Engineer: What is the target?

Analyst: A transcriptional regulator from Cupriavidus, possibly just one domain of it. The site spans helical surface, adjoining loops and nearby strands.

Engineer: Here is the target sequence: MEDQTPAEEPGAEDMDPAVAGILQVLWTASQETDGKRWSLARISKRAGVQMSVLRRVLTQLEQLELAETTMDEEGRGTAHLTEEGEALCAELFDGQASQLTRH

And the starting design, an 84-residue minibinder: SELERAARTIEALSDRVAAEHRAGNLSDDDYRFYMNNIANLASRYYGVLRGEIDEEQFIRDMRIEVRLLFIGEPPAALAEELAN

Backbone model:
Amino acid sequence: MEDQTPAEEPGAEDMDPAVAGILQVLWTASQETDGKRWSLARISKRAGVQMSVLRRVLTQLEQLELAETTMDEEGRGTAHLTEEGEALCAELFDGQASQLTRH
Amino acid sequence: SELERAARTIEALSDRVAAEHRAGNLSDDDYRFYMNNIANLASRYYGVLRGEIDEEQFIRDMRIEVRLLFIGEPPAALAEELAN
Repeated sequence: MEDQTPAEEPGAEDMDPAVAGILQVLWTASQETDGKRWSLARISKRAGVQMSVLRRVLTQLEQLELAETTMDEEGRGTAHLTEEGEALCAELFDGQASQLTRH
Repeated sequence: SELERAARTIEALSDRVAAEHRAGNLSDDDYRFYMNNIANLASRYYGVLRGEIDEEQFIRDMRIEVRLLFIGEPPAALAEELAN
């Protein structure tokens, strides 16, 4: 059992920390500027993962239809959450905020 | 060979990122970010030499990752050098 309230979403506790961290960064990006497109380099820096790790995780997320990668006008690789990915992140991360206020 | 070229590219990237940092053109955080990624490429290069990693896949991955790291980023001259 963790220090605080138990997690309500068992998938998050079983999730690879790199996957969880990347999802959290993508969720942050989707919330700040109406789905502003972040480059893979920026996502990698913010999530604290190497590019090789980010590439592997994004492939997994795309296969699950939770994220998409695109190329901007400058040829820079970018990524964002799909509607389904946003729904997942809302359950994973907004629930944390609600639990913290219980005390 | 392609692998010898890859080794020179990794060394050149490391040297240029260090030079940009010394010149004040990269923050400490950005320096660490680029150097960590270059070190990972170097580790995989040695994995190729030990027969643990497929050479053709490594070359493809290195080209992709260098583009993703450097297109539109401060050391664009390094990305241009690799394209040639």

How are changes judged?

Analyst: All structures and outcomes come from computation, not from experimental measurement. Each step alters the template, meaning the best binder so far, and is compared with it. Initially, the binder's second helix faces target Ser44, Lys45 and Gln50, while its third covers target Met51 and Arg55.

Engineer: Start with Glu73Leu. This binder loop glutamate rests against target Ala41.

Analyst: Predicted affinity is lower, so Glu73 stays. Leucine finds no steady partner, although binder Ile71 now meets target Arg76. The position may prefer a polar group.

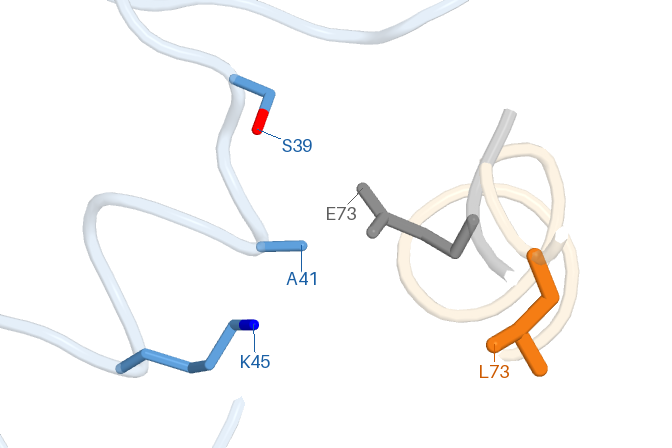
Glu73Leu near target Ser39, Ala41 and Lys45, with the old side chain gray, the new one orange and target residues blue. Throughout, dashed lines are the polar contacts of just the one model drawn; the text counts only contacts that most of the models share.

Engineer: What about Glu65Arg? In the third helix, Glu65 lies against target Met51, Ser52 and Arg55, forming a salt bridge with the arginine.

Analyst: That is a large predicted loss, and it is dropped. No reliable bound arrangement emerges, probably because two positive charges now face each other.

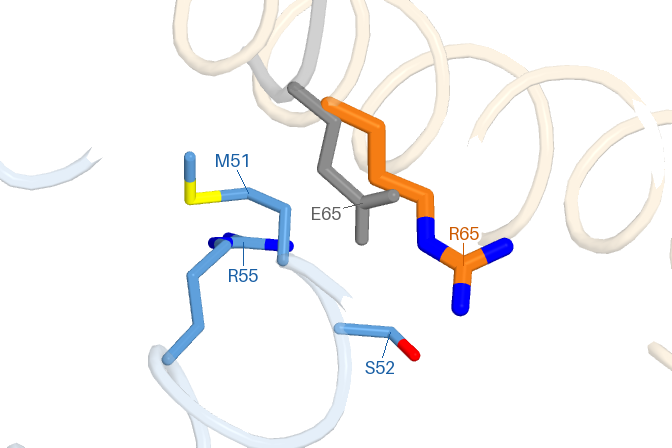
Glu65Arg overlaid on the template's pose, with target Met51, Ser52 and Arg55.

Engineer: And Asn37His? This second-helix asparagine touches target Gln50 and hydrogen-bonds to the target's Met51 backbone.

Analyst: It is predicted to bind more weakly, so Asn37 remains. Histidine keeps those contacts and adds a hydrogen bond to target Ser44, but binder Asn36 and Asn40 lose theirs to Gln50. The bulkier ring seems to disturb its neighbours.

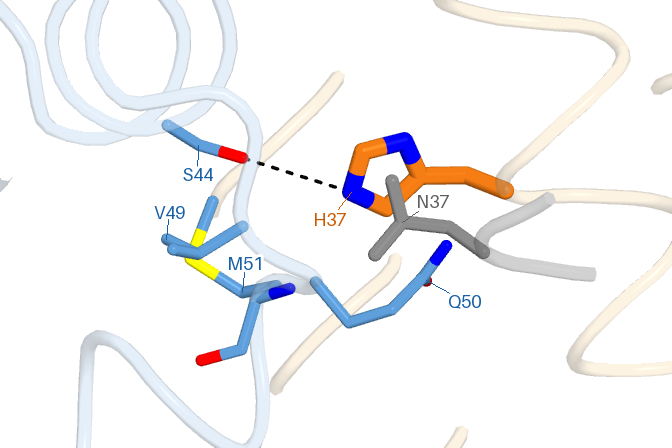
Asn37His with target Ser44, Val49, Gln50 and Met51.

Engineer: Suppose Glu65Trp replaces the glutamate that pairs with target Arg55.

Analyst: It is expected to reduce affinity sharply and is discarded. The complex cannot be modelled with confidence. Tryptophan cannot supply the salt bridge and may crowd the site.

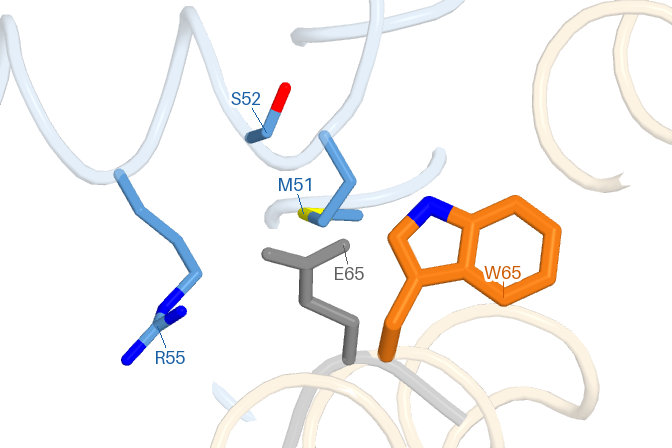
Glu65Trp overlaid on the template's pose, with target Met51, Ser52 and Arg55.

Engineer: How does Asp61Trp fare? Asp61, a helical turn earlier, also forms a salt bridge with target Arg55.

Analyst: Far inferior by the score, so Asp61 stays. The binder's placement becomes uncertain, suggesting that a large ring cannot replace this charge pairing.

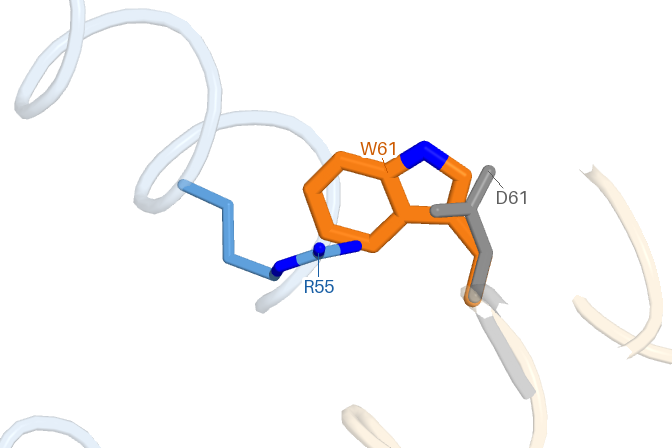
Asp61Trp overlaid on the template's pose, with target Arg55.

Engineer: Take Asn36Ser. In the second helix, Asn36 has a backbone hydrogen bond with target Gln50.

Analyst: A predicted gain, and it becomes the template. Serine retains that bond and adds another to Gln50, perhaps because its short side chain puts a hydroxyl at a suitable distance.

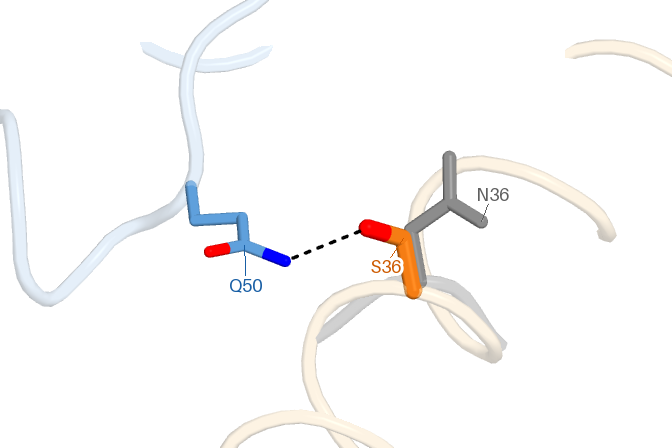
Asn36Ser with target Gln50.

Engineer: What of Asn40Asp, one turn along? Asn40 lies against target Gln50 and hydrogen-bonds to both it and target Ser52.

Analyst: This is predicted to bind more tightly and is carried forward. Aspartate still touches Gln50 but hydrogen-bonds only to Ser52. A charged carboxylate may accept the serine's hydrogen bond better than an amide does.

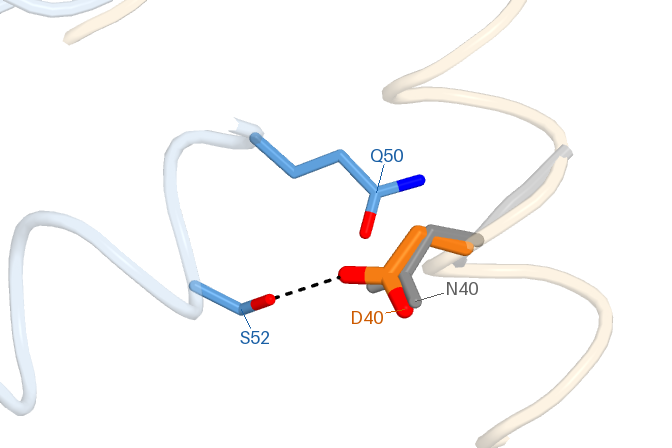
Asn40Asp with target Gln50 and Ser52.

Engineer: Consider Asp61Gln, at the aspartate bridging to target Arg55.

Analyst: Predicted affinity falls, and the template stands. Glutamine only grazes Arg55. Being polar is apparently insufficient when the side chain is longer and uncharged.

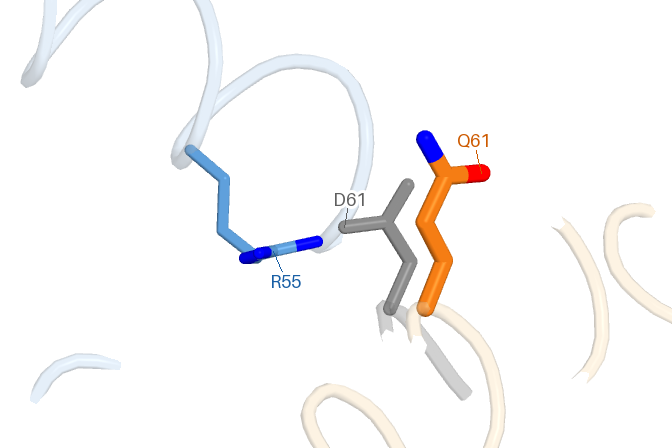
Asp61Gln with target Arg55.

Engineer: Now Ser36Pro with Asp40Ser. Both current residues contact target Gln50, and Asp40 hydrogen-bonds to target Ser52.

Analyst: The pair brings a large predicted loss and is rejected. Both replacements make only faint contact. Binder Glu73 also trades a hydrogen bond with target Ser39 for a salt bridge with target Arg76. Proline may distort the helix and serine may fall short, but their effects cannot be separated.

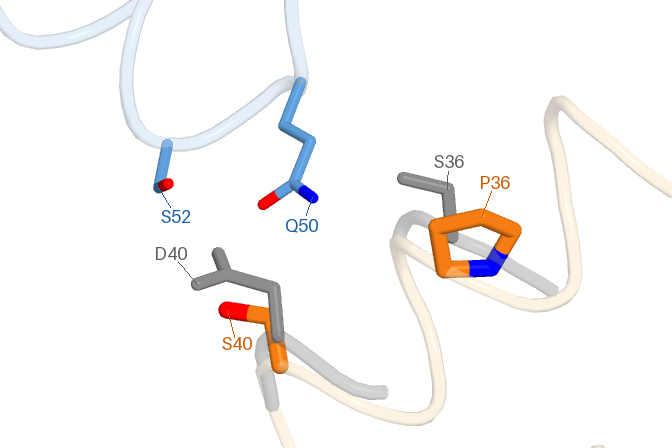
Ser36Pro and Asp40Ser with target Gln50 and Ser52.

Engineer: And Asp40Tyr with Ile64Glu? Asp40 meets target Gln50 and Ser52, while third-helix Ile64 leans on target Arg55.

Analyst: Together they are inferior by the score, so neither stays. Tyrosine touches both partners without the Ser52 hydrogen bond, and glutamate touches Arg55 without forming a salt bridge. Either change could be responsible.

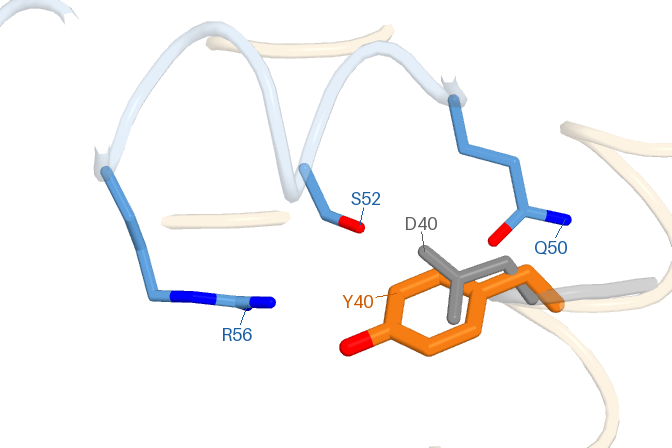
Asp40Tyr with target Gln50, Ser52 and Arg56.

Engineer: What happens with Ser36Leu and Asn37Asp? Ser36 hydrogen-bonds to target Gln50, and Asn37 to the target's Met51 backbone.

Analyst: Predicted affinity is much lower, and both are dropped. No dependable binding geometry appears. Leucine lacks a hydroxyl and aspartate lacks the amide's hydrogen-bond donor, so either might disrupt this polar patch.

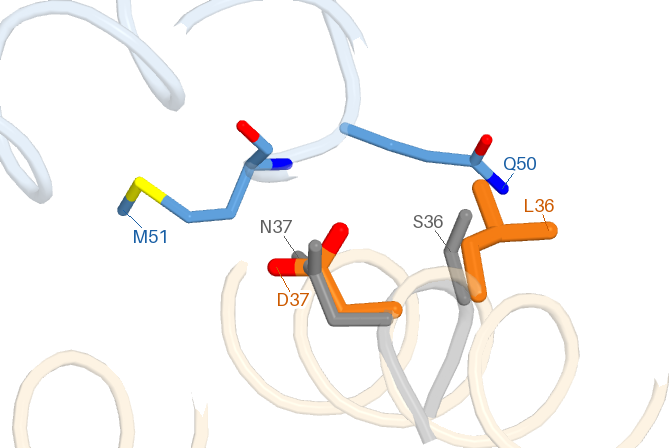
Ser36Leu and Asn37Asp overlaid on the template's pose, with target Gln50 and Met51.

Engineer: Try Glu73Asp with Leu82Ala, both in binder loop regions. Glu73 hydrogen-bonds to target Ser39 and touches target Ala41; Leu82 has no lasting target contact.

Analyst: The combination is expected to enhance affinity and becomes the template. Asp73 keeps the hydrogen bond and nestles against Ser39 instead of Ala41. Ala82 has no steady partner, and binder Leu68 loses contact with target Arg55. The shorter acid may fit better, but neither change can be credited alone.

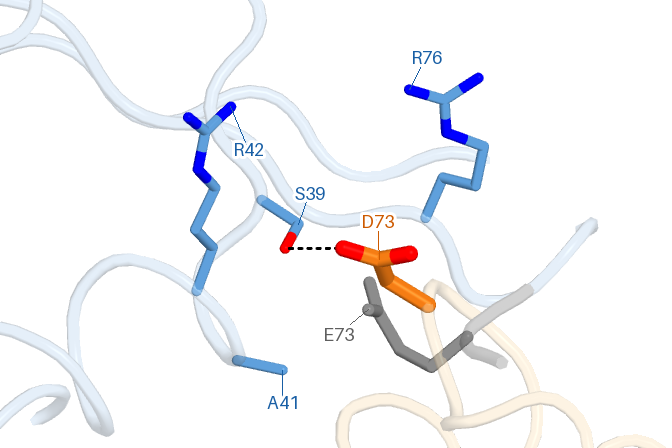
Glu73Asp with target Ser39, Ala41, Arg42 and Arg76.

Engineer: How about Asp40Thr with Asp61Glu? These aspartates hold the hydrogen bond to target Ser52 and a salt bridge to target Arg55, respectively.

Analyst: That design is predicted to bind far more weakly, so both aspartates remain. Threonine hydrogen-bonds to target Gln50 instead, and glutamate scarcely reaches Arg55, though binder Leu68 regains contact there. Keeping the charge does not keep the bridge, which suggests length matters, but either change could drive the loss.

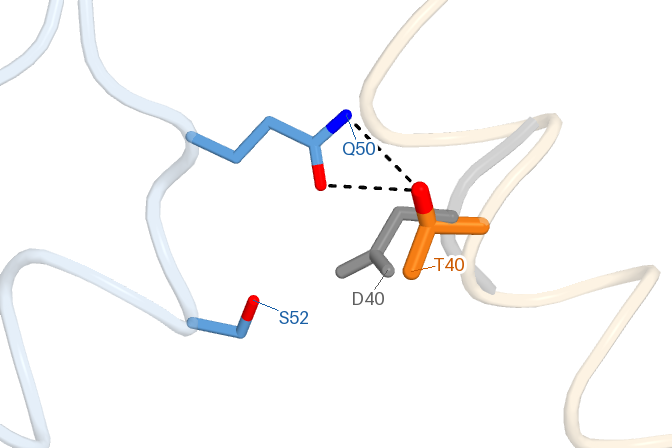
Asp40Thr with target Gln50 and Ser52.

Engineer: What does Phe33Leu do? This second-helix ring sits against target Ser44 and Lys45.

Analyst: It gives a large predicted loss, and Phe33 stays. The model settles on no trustworthy complex. Leucine is also hydrophobic, but probably cannot match the broad ring's cover of the serine and the lysine's carbon chain.

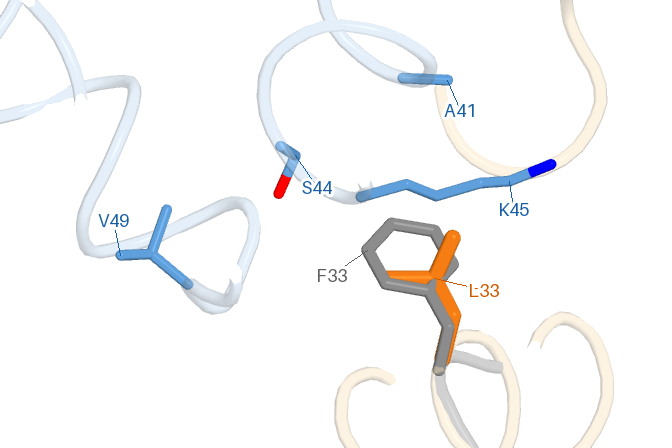
Phe33Leu overlaid on the template's pose, with target Ala41, Ser44, Lys45 and Val49.

Engineer: And Ile71Val? In the third helix, Ile71 just brushes target Glu74 and Gly75.

Analyst: Predicted affinity is essentially unchanged, so the template keeps isoleucine. Valine makes no persistent contact, suggesting that this fringe contributes little.

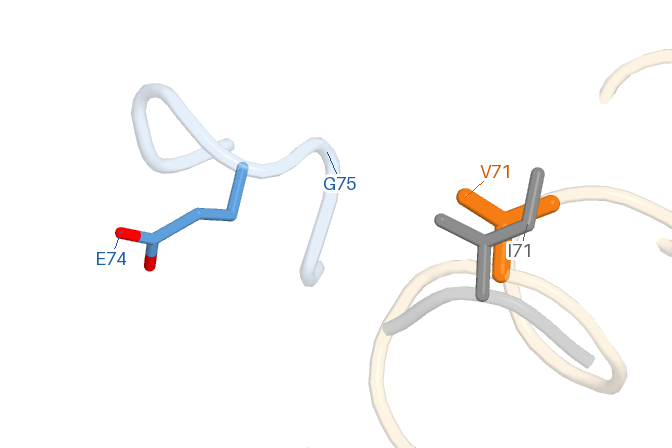
Ile71Val with target Glu74 and Gly75.

Engineer: Consider Phe33Val with Arg67Leu. Phe33 covers target Ser44 and Lys45, and third-helix Arg67 touches target Gly75.

Analyst: They are far inferior by the score and are set aside, with no convincing docked arrangement. Losing the ring could suffice, given the leucine result at 33, so Arg67's importance remains unclear.

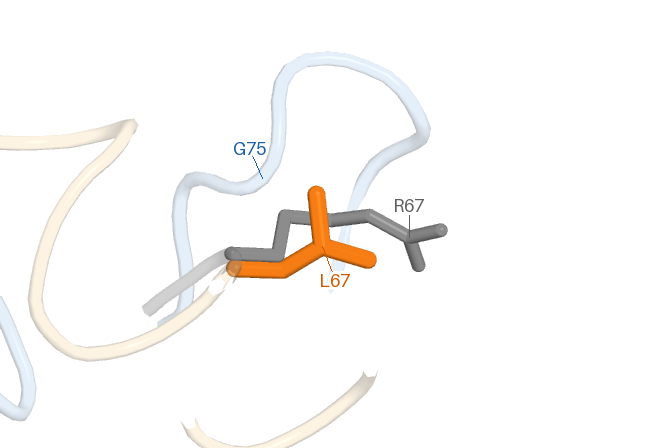
Arg67Leu overlaid on the template's pose, with target Gly75.

Engineer: What about Ile64Leu, where isoleucine rests on target Arg55?

Analyst: It is about level by the score, and Ile64 stays. Leucine makes the same contact, so either shape seems able to lie along the arginine.

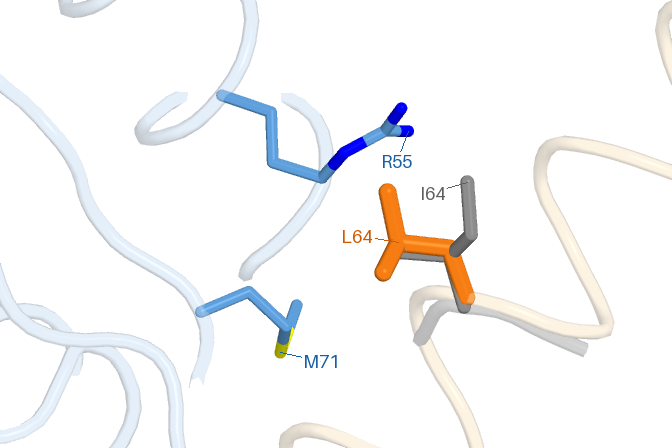
Ile64Leu with target Arg55 and Met71.

Engineer: And Glu65Arg on the current template? Glu65 still touches target Met51 and Ser52 and bridges to target Arg55.

Analyst: Again it is expected to reduce affinity greatly and is not kept. No credible complex forms in the model; the intervening changes apparently cannot offset the likely charge repulsion.

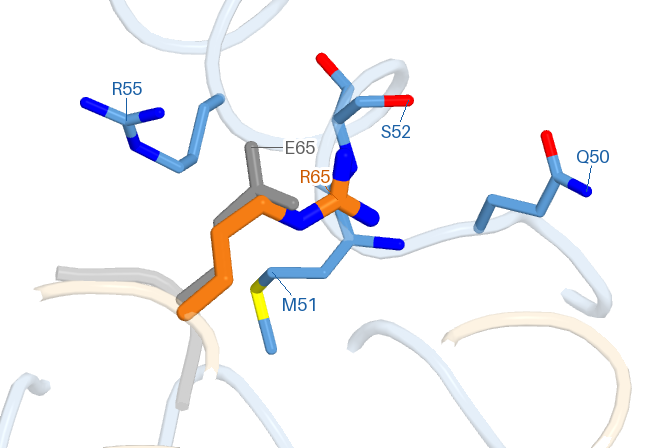
Glu65Arg overlaid on the template's pose, with target Gln50, Met51, Ser52 and Arg55.

Engineer: Which design comes out best overall?

Analyst: The one carrying Asn36Ser, Asn40Asp, Glu73Asp and Leu82Ala. It is far superior to the start by the score, with a confidently predicted interface, though real binding is unknown.

Its sequence is: SELERAARTIEALSDRVAAEHRAGNLSDDDYRFYMSNIADLASRYYGVLRGEIDEEQFIRDMRIEVRLLFIGDPPAALAEEAAN

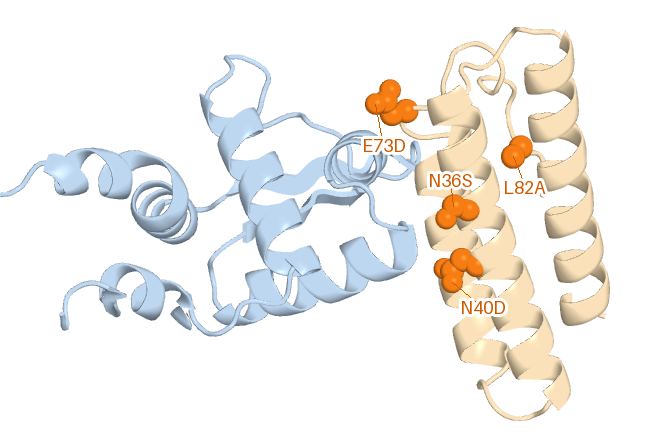
The final complex, with the target pale blue, the binder pale orange and side chains that differ from the start as orange spheres.

Engineer: So what does this target want from a binder?

Analyst: The predictions favor acids around target Arg55, namely binder Asp61 and Glu65, with a hydrophobic isoleucine or leucine at 64. They favor the aromatic ring of binder Phe33 against target Ser44 and Lys45. Along target Gln50, Met51 and Ser52, they favor compact hydrogen-bonding side chains: binder Ser36, Asn37 and Asp40. An acid also seems to suit binder position 73, beside target Ser39.

Binder Asp30 pairs with target Lys45, and binder Leu68 and Leu69 cover target Met51, but these positions are untested. The predictions argue against positive charge at 65, tryptophan at 61 or 65, longer side chains at 61, histidine at 37, leucine at 73, and giving up the ring at 33.